Client: The target is the DUF2218 domain-containing protein from Moraxella cuniculi, and the binder is a nanobody. Both chains are numbered sequentially as shown.
Target sequence: MSQAVITTTDGLRIAKRLTNHWQHKFQISSLGDTGFVVHFPSAEVVLLPSADALQVEIRPVEGGSEPMDLAKLQSVVASHIDRMAGEVFDYQWHDA
Starting nanobody: QVQLVESGGGLVQAGASLRLSCAASGSTSNFDAGDVGWYRQAPGKQRELVAAIDLFFRIINYADSVKGRFTISRDRAKNMVYLQMNSLKPEDTAVYYCNFEDYLSRRGGDSWGQGTQVTVSS

This is the structural model for those sequences.
């Protein structure tokens, strides 16, 4: 599992925009009142907004034809968050 | 930046076939981390996905209305994407657009072509 926390007061809006962007291709699950899970073929991306942060977790899953490159998925997730937010954040990814 | 040019549209009778081509040029280094596809828009309607090939997640998607009749394919060496359209129906009449979404672009990942008209007469 890999995770990052970015500082933003706009986390819920970012998460909603991101899930709306991906819902046409991938399954989206709710997590509590404000969180979301995006179900990619080889990983789940968990979006957990709060008042002053957005926590992002990448949870690999078994399945699919090939393992997804974690570093590339981190980059794809970061670029999409930046796009939805209209600003560039600093991502400090931590393995857990 | 990626530039897209569509070709192959035209006027055909119902039941006919057409092959659309989309040529990509410019900064194409990120095609491995992106989604390439065809969308269409009929007058007064919203633009809709027809078929897409996602090279990052390694999936192909078709709209239900075109499954079994349309086939998307790609020549990576030539940066070409094709839409083979068989058994065309009048409801397929639309402007068809090629799209590339660069998953690694932070400013906005979509590039769109200018579109090509497909008209299917009954």
């Amino acid at each position: 599992m890999s995770q990052a926390v970015i500082t933003t007061t706009d986390g819920l809006r970012i998460a909603k925009r991101l899930t709306n962007h991906w819902q046409h291709k991938f399954q989206i699950s709710s997590l509590g009142d404000t969180g979301f899970v995006v179900h990619f073929p080889s990983a789940e991306v968990v979006l957990l907004p709060s008042a002053d942060a957005l926590q992002v977790e990448i949870r690999p899953v078994e399945g699919g034809s090939e393992p997804m490159d974690l570093a590339k998925l981190q980059s794809v997730v970061a670029s999409h968050i930046d796009r939805m937010a209209g600003e560039v954040f600093d991502y400090q990814w931590h393995d857990a | 930046q990626v530039q897209l040019v569509e070709s192959g549209g035209g006027l055909v009778q119902a039941g006919a076939s057409l092959r659309l081509s989309c040529a990509a040029s410019g900064s194409t280094s990120n095609f491995d981390a992106g989604d390439v596809g065809w969308y269409r828009q009929a007058p007064g309607k919203q633009r809709e996905l027809v078929a897409a090939i996602d090279l990052f997640f390694r999936i192909i998607n078709y709209a239900d209305s075109v499954k079994g009749r349309f086939t998307i394919s790609r020549d990576r060496a030539k940066n070409m994407v094709y839409l083979q359209m068989n058994s065309l129906k009048p409801e397929d009449t639309a402007v068809y657009y090629c799209n590339f979404e660069d998953y690694l672009s932070r400013r906005g990942g979509d590039s769109w072509g200018q579109g090509t008209q497909v008209t299917v007469s009954s």
Everything said here about binding, structures and outcomes alike, comes from computer prediction, not measurement.
The first round makes two CDR3 mutations, Y103D and G109Y. What does the starting design do there, and how does the pair rank?

Consultant: In the starting design, Y103 hydrogen-bonds to the target's K25, lies against its V76 and H80, and makes a backbone hydrogen bond to S79. G109 only brushes the target's R83. The double mutant ranks far worse, and the model no longer places the nanobody with any confidence, so there are no new contacts to read. One likely cost is the aromatic ring of Y103, which aspartate can't replace, but G109Y also adds bulk and the two aren't separated. The starting design remains the running best.

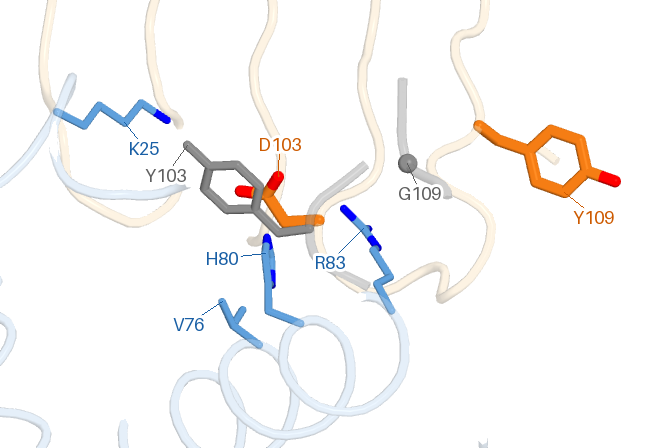
Close-up of Y103D and G109Y, with the old side chains in gray, the new ones in orange, and the target's K25, V76, H80 and R83 in blue. Throughout, dashed lines are the polar contacts of just the one model drawn; the discussion ignores those that don't recur across predictions.

Client: Staying in CDR3, the next round is L104I with R106L. What do those two side chains touch?

Consultant: L104 sits against the target's S75 and V76, while R106 lies along S79, D82 and V88. The pair comes out far behind the running best, again without a trustworthy pose. L104I is a gentle swap between greasy side chains of equal size. R106L takes a positive charge away from the neighbourhood of the target's acidic D82, which may be the greater loss, though this round can't prove it. The starting design still leads.

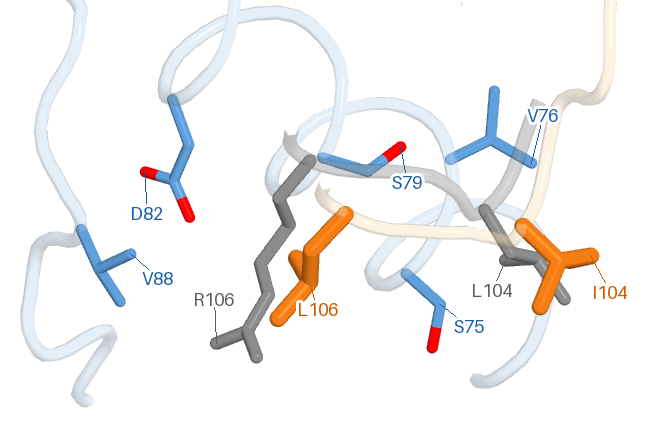
Close-up of L104I and R106L, with the target's S75, V76, S79, D82 and V88.

Client: Now CDR1, with D32G and D35E together. Does either residue matter to the target?

Consultant: D35 does: it forms a salt bridge with the target's K25. D32 has no steady contact. This double mutant ranks better, so both mutations carry forward and it becomes the running best. E35 keeps the salt bridge to K25, and D54 in CDR2 now also packs against that lysine, while E101 in CDR3 loses a hydrogen bond to the target's H80. Glutamate keeps the negative charge that suits K25, which probably explains why the swap is tolerated. The contacts don't show clearly where the gain comes from.

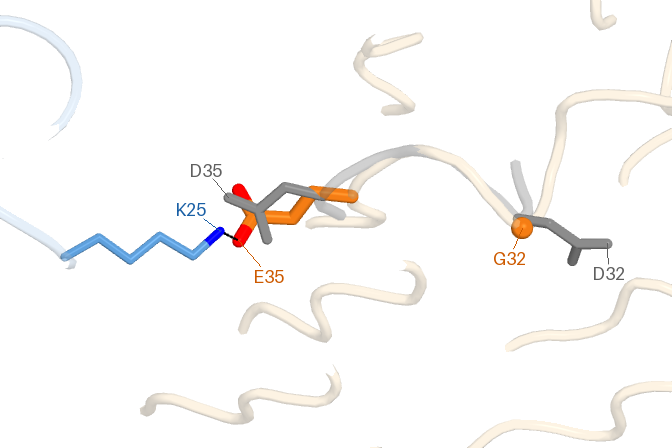
Close-up of D32G and D35E, with the target's K25.

Client: On that new background, the next round combines F56M in CDR2 with D102G in CDR3. What is at stake?

Consultant: F56 covers a largely greasy patch of the target made by M68, K72, L73 and V76. D102 contributes a hydrogen bond from its backbone to the target's R83. The pair ranks far worse, and the predicted placement becomes unreliable. Methionine is greasy too, but it lacks the flat aromatic ring, which may be what this patch misses. Glycine could also loosen the CDR3 loop, so the blame stays shared. Neither mutation is kept.

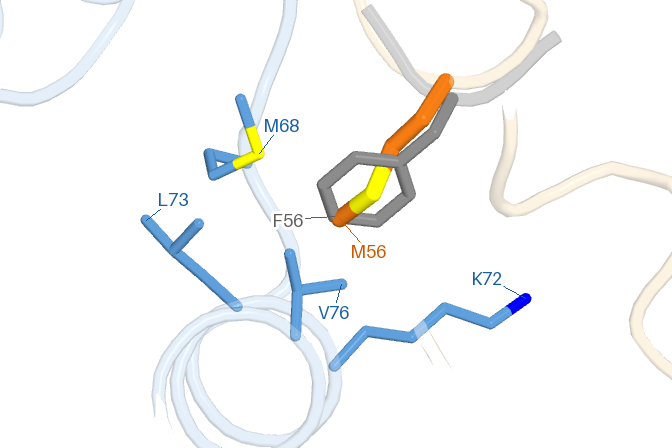
Close-up of F56M, with the target's M68, K72, L73 and V76.

Client: Next door, F57Y is tried with G108L. Tyrosine looks like a small change. Is it?

Consultant: It adds a single hydroxyl, but to a ring in greasy company: F57 packs against the target's F26, F40, P41, M68 and L73. G108, in CDR3, has only a glancing contact with R83. The double mutant falls far behind in the prediction, and no dependable pose comes with it. A polar group among those target side chains is a plausible cost. So is the bulk of leucine in place of glycine, and nothing here tells them apart. The running best is unchanged.

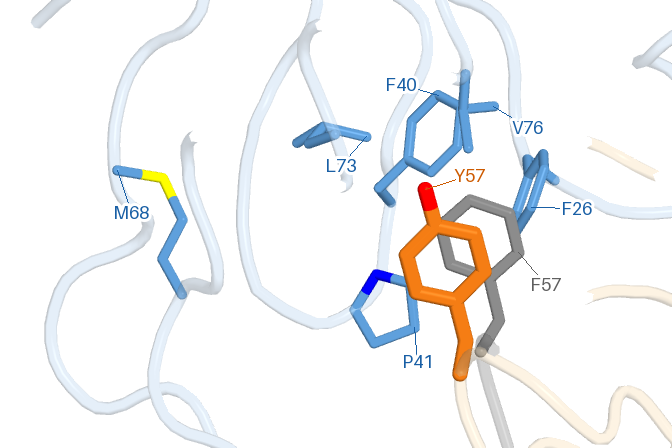
Close-up of F57Y, with the target's F26, F40, P41, M68, L73 and V76.

Client: The following round trims two side chains, R58G in CDR2 and L104S in CDR3. What do they give up?

Consultant: R58 packs on the target's E66 and forms a salt bridge with it. L104 rests on S75 and V76. With both shortened, the design ranks far worse and its position on the target is no longer predicted with confidence. Glycine can't offer E66 a positive charge, and serine offers V76 little greasy surface. Either loss could weigh heavily, and the round doesn't divide them. Both mutations are dropped.

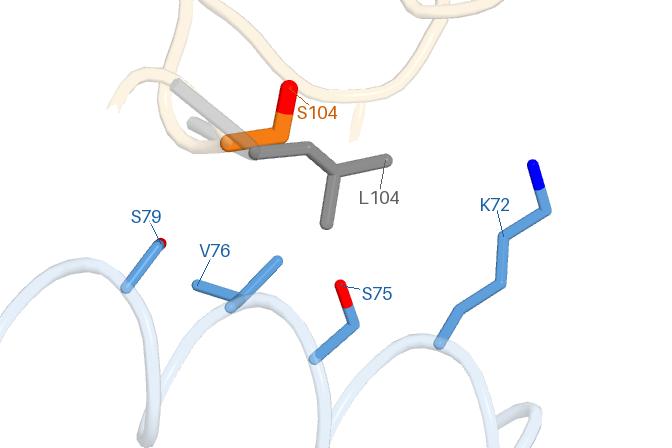
Close-up of L104S, with the target's K72, S75, V76 and S79.

Client: R106 comes up again, this time as R106F, alongside G108S. What does the arginine do in the current running best?

Consultant: It packs on the target's S79 and D82 and forms a salt bridge with D82, while G108 just grazes R83. This pair ranks worse, though not by the wide margin seen in some other rounds. The pose holds: F106 now lies against D82, G86 and V88, and S108 still grazes R83. The likely trade is that phenylalanine finds surface to cover but can't answer the charge on D82. The running best stays as it was.

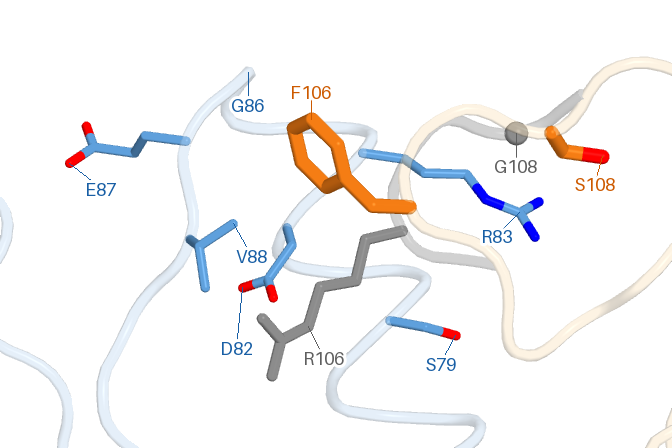
Close-up of R106F and G108S, with the target's S79, D82, R83, G86, E87 and V88.

Client: Back to position 56, with F56L in CDR2 and S105M in CDR3. Would leucine be enough for that greasy patch?

Consultant: F56 touches the target's M68, K72, L73 and V76, and S105 makes a backbone hydrogen bond to R83. The double mutant ranks far worse. L56 keeps only K72, whereas M105 retains the backbone bond. Elsewhere, E35 gains a hydrogen bond to the target's H24, E101 one to H80, and R106 one to the backbone of F89, but R58 no longer packs on E66 and D102 loses its backbone bond to R83. Leucine's smaller, non-aromatic side chain probably covers too little of the patch, and the new polar contacts don't make up the difference.

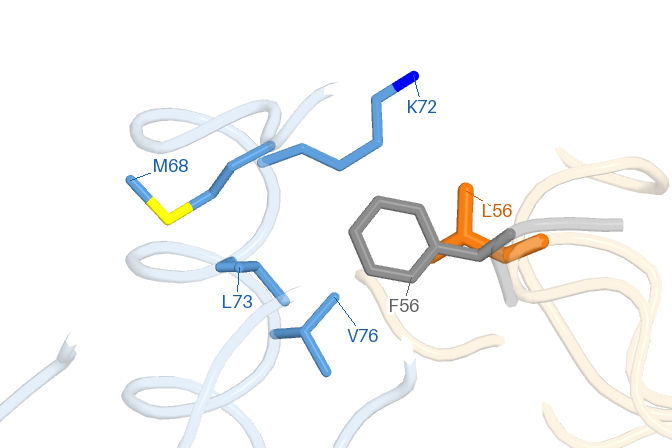
Close-up of F56L, with the target's M68, K72, L73 and V76.

Client: The next round takes the charge off position 35: E35T in CDR1, plus R107N in CDR3. How does that go?

Consultant: E35 holds the salt bridge to the target's K25, and R107 has only a slight contact with R83. The pair comes out far behind, and the model can't settle on a pose. Threonine has no charge to offer K25, which is the more obvious loss given how little R107 touches. That remains an inference, since the two mutations were made together. E35 and R107 both stay.

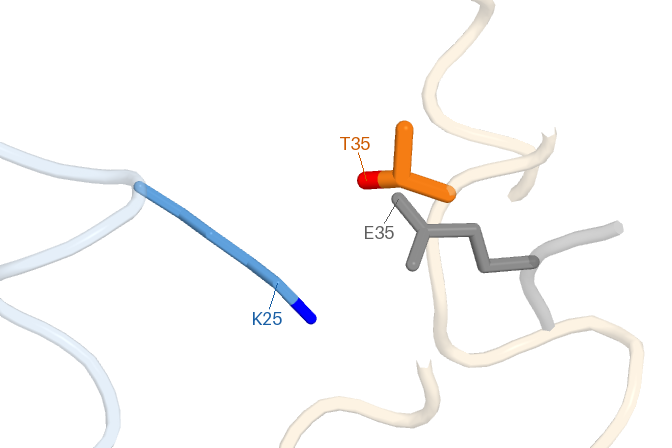
Close-up of E35T, with the target's K25.

Client: L104N and R107Q are next, both in CDR3. Can a polar side chain do leucine's job?

Consultant: Leucine's job is to pack on the target's S75 and V76; R107 merely skims R83. The double mutant ranks far worse. N104 makes a hydrogen bond to S75 but no longer packs on V76, and Q107 skims R83 much as before. Around K25 there is a small exchange, with E35 now packing on it and D54 no longer doing so. The likely lesson is that one polar bond doesn't repay the greasy contact lost at V76. The running best doesn't change.

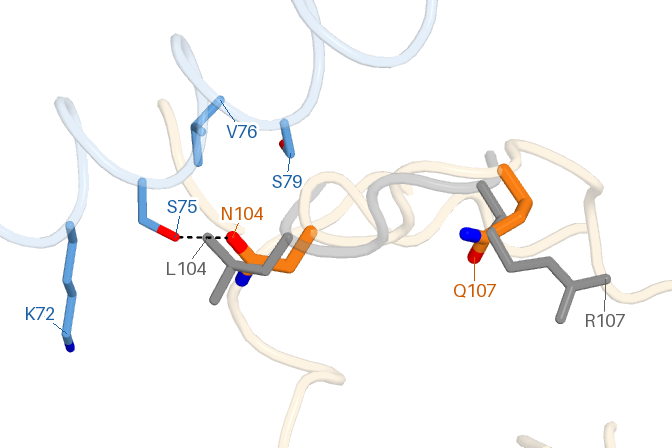
Close-up of L104N and R107Q, with the target's K72, S75, V76 and S79.

Client: Now I59R in CDR2 joins R106L in CDR3. What is I59 doing?

Consultant: I59 packs on the target's F26 and P41, and R106 has its packing on S79 and D82 plus the salt bridge to D82. Together the changes rank far worse, with no credible placement left. The pair puts a charge where the target is greasy and removes one where the target is acidic, so a mismatch at both ends is a reasonable guess. R106L has now appeared twice, each time with a partner, so its own effect is still not isolated.

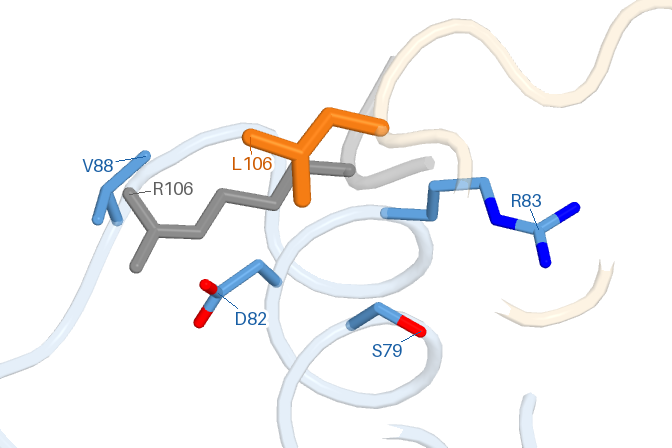
Close-up of R106L, with the target's S79, D82, R83 and V88.

Client: The next two positions seem to be idle: A33V in CDR1 and D110N in CDR3. Do they touch the target at all?

Consultant: Neither A33 nor D110 has a steady contact. The double mutant ranks better, and it becomes the running best with both mutations carried forward, on top of D32G and D35E. V33 now packs on the target's K72, while N110 still touches nothing steadily. R106 loses its salt bridge to D82 but stays packed on S79, D82 and V88. The extra greasy surface of valine against K72 may help, though D110N can't be ruled out as a contributor.

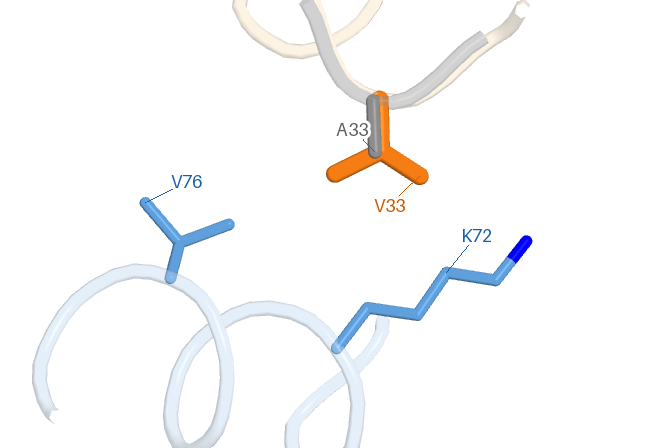
Close-up of A33V, with the target's K72 and V76.

Client: With that design as the reference, F56Q and R58T go into CDR2. What do they replace?

Consultant: F56 still packs on the target's M68, K72, L73 and V76, and R58 still pairs with E66 through packing and a salt bridge. The double mutant comes out far behind in the prediction, without a reliable pose. Glutamine is polar where the patch is mostly greasy, and threonine has no charge for E66. Both changes remove something the target appears to use, so the cost can't be assigned to one. They are not kept.

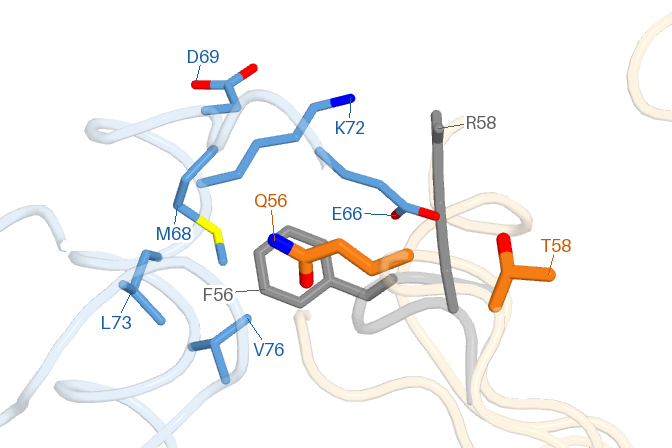
Close-up of F56Q and R58T, laid onto the earlier design's pose, with the target's E66, M68, D69, K72, L73 and V76.

Client: What about a larger ring at 56? The round pairs F56W with Y103A in CDR3.

Consultant: The old F56 contacts are M68, K72, L73 and V76 on the target. Y103 hydrogen-bonds to K25, packs on V76 and H80, and bonds to S79 through its backbone. The pair ranks far worse. W56 still covers K72, L73 and V76 but not M68. A103 keeps V76 and has backbone bonds to S79 and H80, yet its link to K25 is gone. E35 picks up packing and a hydrogen bond at the target's H24, and F57 drops L73. Since tryptophan keeps most of its patch, the missing tyrosine side chain is a likely part of the cost, though not a proven one.

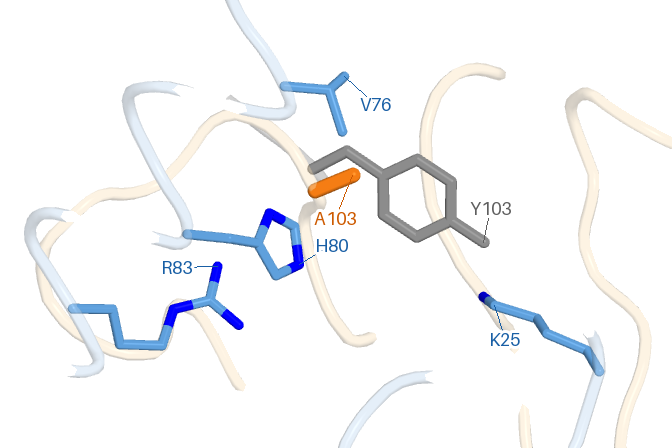
Close-up of Y103A, with the target's K25, V76, H80 and R83.

Client: Next come D54Q in CDR2 and R106K in CDR3. Lysine at least keeps the positive charge, doesn't it?

Consultant: It does, while glutamine loses the negative one. D54 packs on the target's K25 and forms a salt bridge with it, and R106 packs on S79, D82 and V88. The double mutant ranks far worse, and the pose can't be trusted. Losing the charge opposite K25 is the plainest explanation, but R106K may add to it. The running best holds.

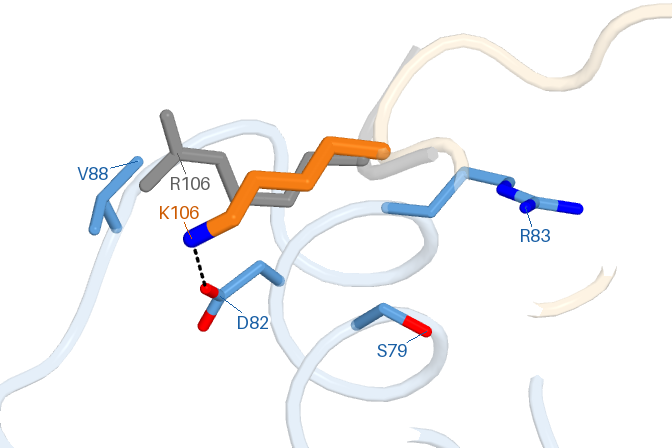
Close-up of R106K, with the target's S79, D82, R83 and V88.

Client: Y103R is then tried with R107A, both in CDR3. Does a long, charged side chain suit position 103?

Consultant: Y103 has its hydrogen bond to the target's K25, its packing on V76 and H80, and its backbone bond to S79. R107 has just a faint contact with R83. The prediction puts this pair far behind, with no settled pose. Arginine brings a positive charge close to K25, which is also positive, so repulsion is a fair suspicion. The neighbouring R107A is not excluded as a contributor, and both mutations are left out.

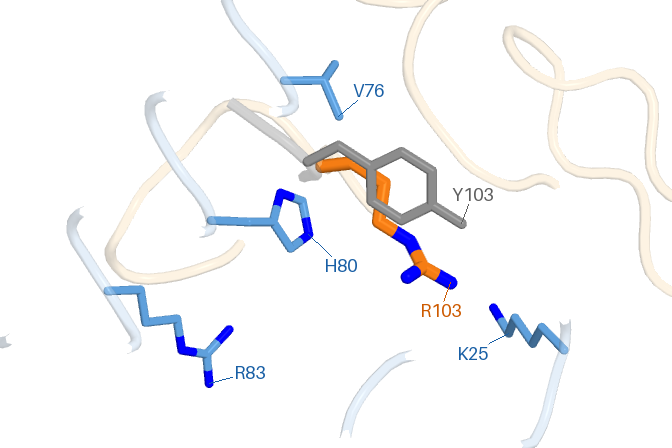
Close-up of Y103R, with the target's K25, V76, H80 and R83.

Client: A milder change at the same place, Y103F, comes with L104D. How do these compare with the running best?

Consultant: Y103F keeps the ring but drops the hydroxyl from a residue that bonds to the target's K25. L104D swaps a greasy side chain on S75 and V76 for a charged one. Together they rank far worse, and confidence in the pose is lost. The aspartate is probably the harsher change, because a charge is a poor match for V76. How well phenylalanine alone would serve at 103 stays open.

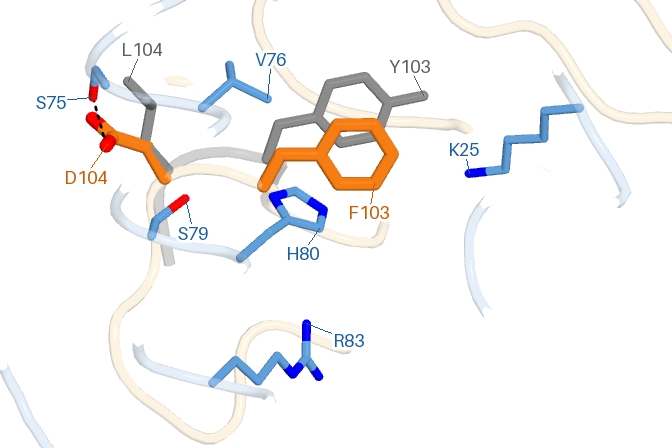
Close-up of Y103F and L104D, with the target's K25, S75, V76, S79, H80 and R83.

Client: D54Q returns with F56M, so both mutations sit in CDR2. Anything new?

Consultant: The partners are new, the contacts familiar: D54 packs on and salt-bridges the target's K25, and F56 packs on M68, K72, L73 and V76. The pair comes out far behind, again with no firm pose. It gives up a charge facing K25 and an aromatic ring on the greasy patch, and either could plausibly hurt. Each has now ranked far worse in two different pairings, which strengthens the suspicion without isolating either. The running best is untouched.

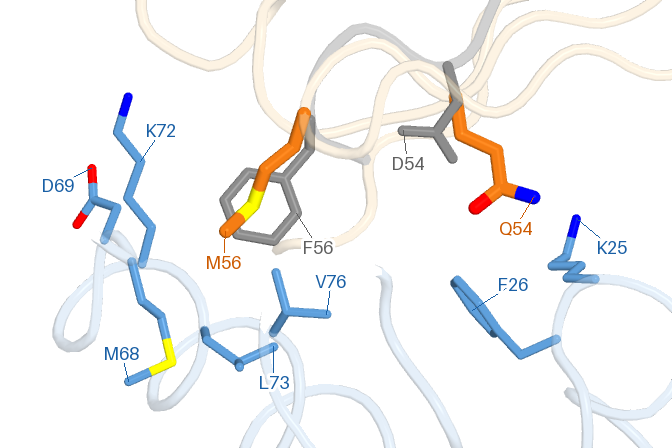
Close-up of D54Q and F56M, with the target's K25, F26, M68, D69, K72, L73 and V76.

Client: And F57W in CDR2 with E101A in CDR3?

Consultant: F57 packs on the target's F26, F40, M68 and L73, and E101 forms a salt bridge with R83. The double mutant ranks far worse. W57 stays in the pocket, touching F26, F40, P41 and L73 but no longer M68, while A101 has no steady contact. With most of the ring's packing retained, the lost charge pair at R83 is a likely cost, though the tryptophan may not fit as well either.

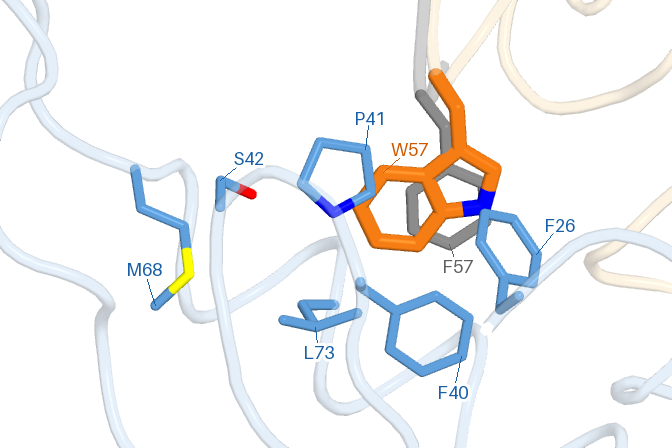
Close-up of F57W, with the target's F26, F40, P41, S42, M68 and L73.

Client: Which design leads overall, then?

Consultant: The one carrying D32G, A33V, D35E and D110N. It ranks far better than the starting design, and its pose is predicted with confidence.
Leading nanobody: QVQLVESGGGLVQAGASLRLSCAASGSTSNFGVGEVGWYRQAPGKQRELVAAIDLFFRIINYADSVKGRFTISRDRAKNMVYLQMNSLKPEDTAVYYCNFEDYLSRRGGNSWGQGTQVTVSS

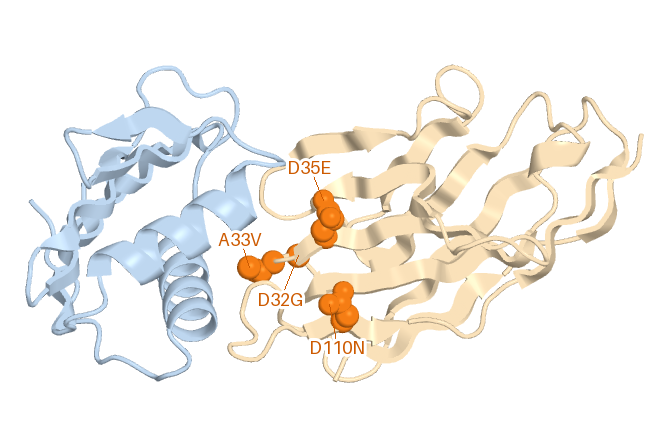
The whole complex, with the target in pale blue, the nanobody in pale orange, and the side chains that differ from the start as orange spheres.

Client: What does this target want from a binder?

Consultant: The predictions favor a greasy centre ringed by matched charges. In CDR2, F56 covers M68, K72, L73 and V76 on the target, and F57 sits among F26, F40, M68 and L73. Both positions favor phenylalanine: every replacement tried, whether smaller, more polar or larger, was in a pair that ranked far worse. I59 adds greasy contact at F26, and arginine there looks unwise. In CDR3, L104 wants to stay greasy against V76; polar or charged substitutes all sat in losing pairs, as did isoleucine, whose partner may be to blame.

Client: And the charges?

Consultant: The target's K25 favors acidic neighbours, E35 and D54, with Y103 bonding to it as well. Keep the tyrosine, since no substitute at 103 came through, though phenylalanine was tested only beside a harsh partner. R58 suits E66, and E101 suits R83. R106 is best left as arginine beside D82; phenylalanine there cost less than the other swaps, but still ranked worse.

Client: Where is there room to improve?

Consultant: At the edges, where the starting residues touched little. Both gains include such positions: D32G came with a charge-preserving swap at 35, and A33V, which adds contact with K72, came with D110N. Avoid uncharged residues facing K25 or E66, and polar ones on the greasy patch. Hold all of this with some caution, because every round changed two residues at once, and no single mutation has been tested alone.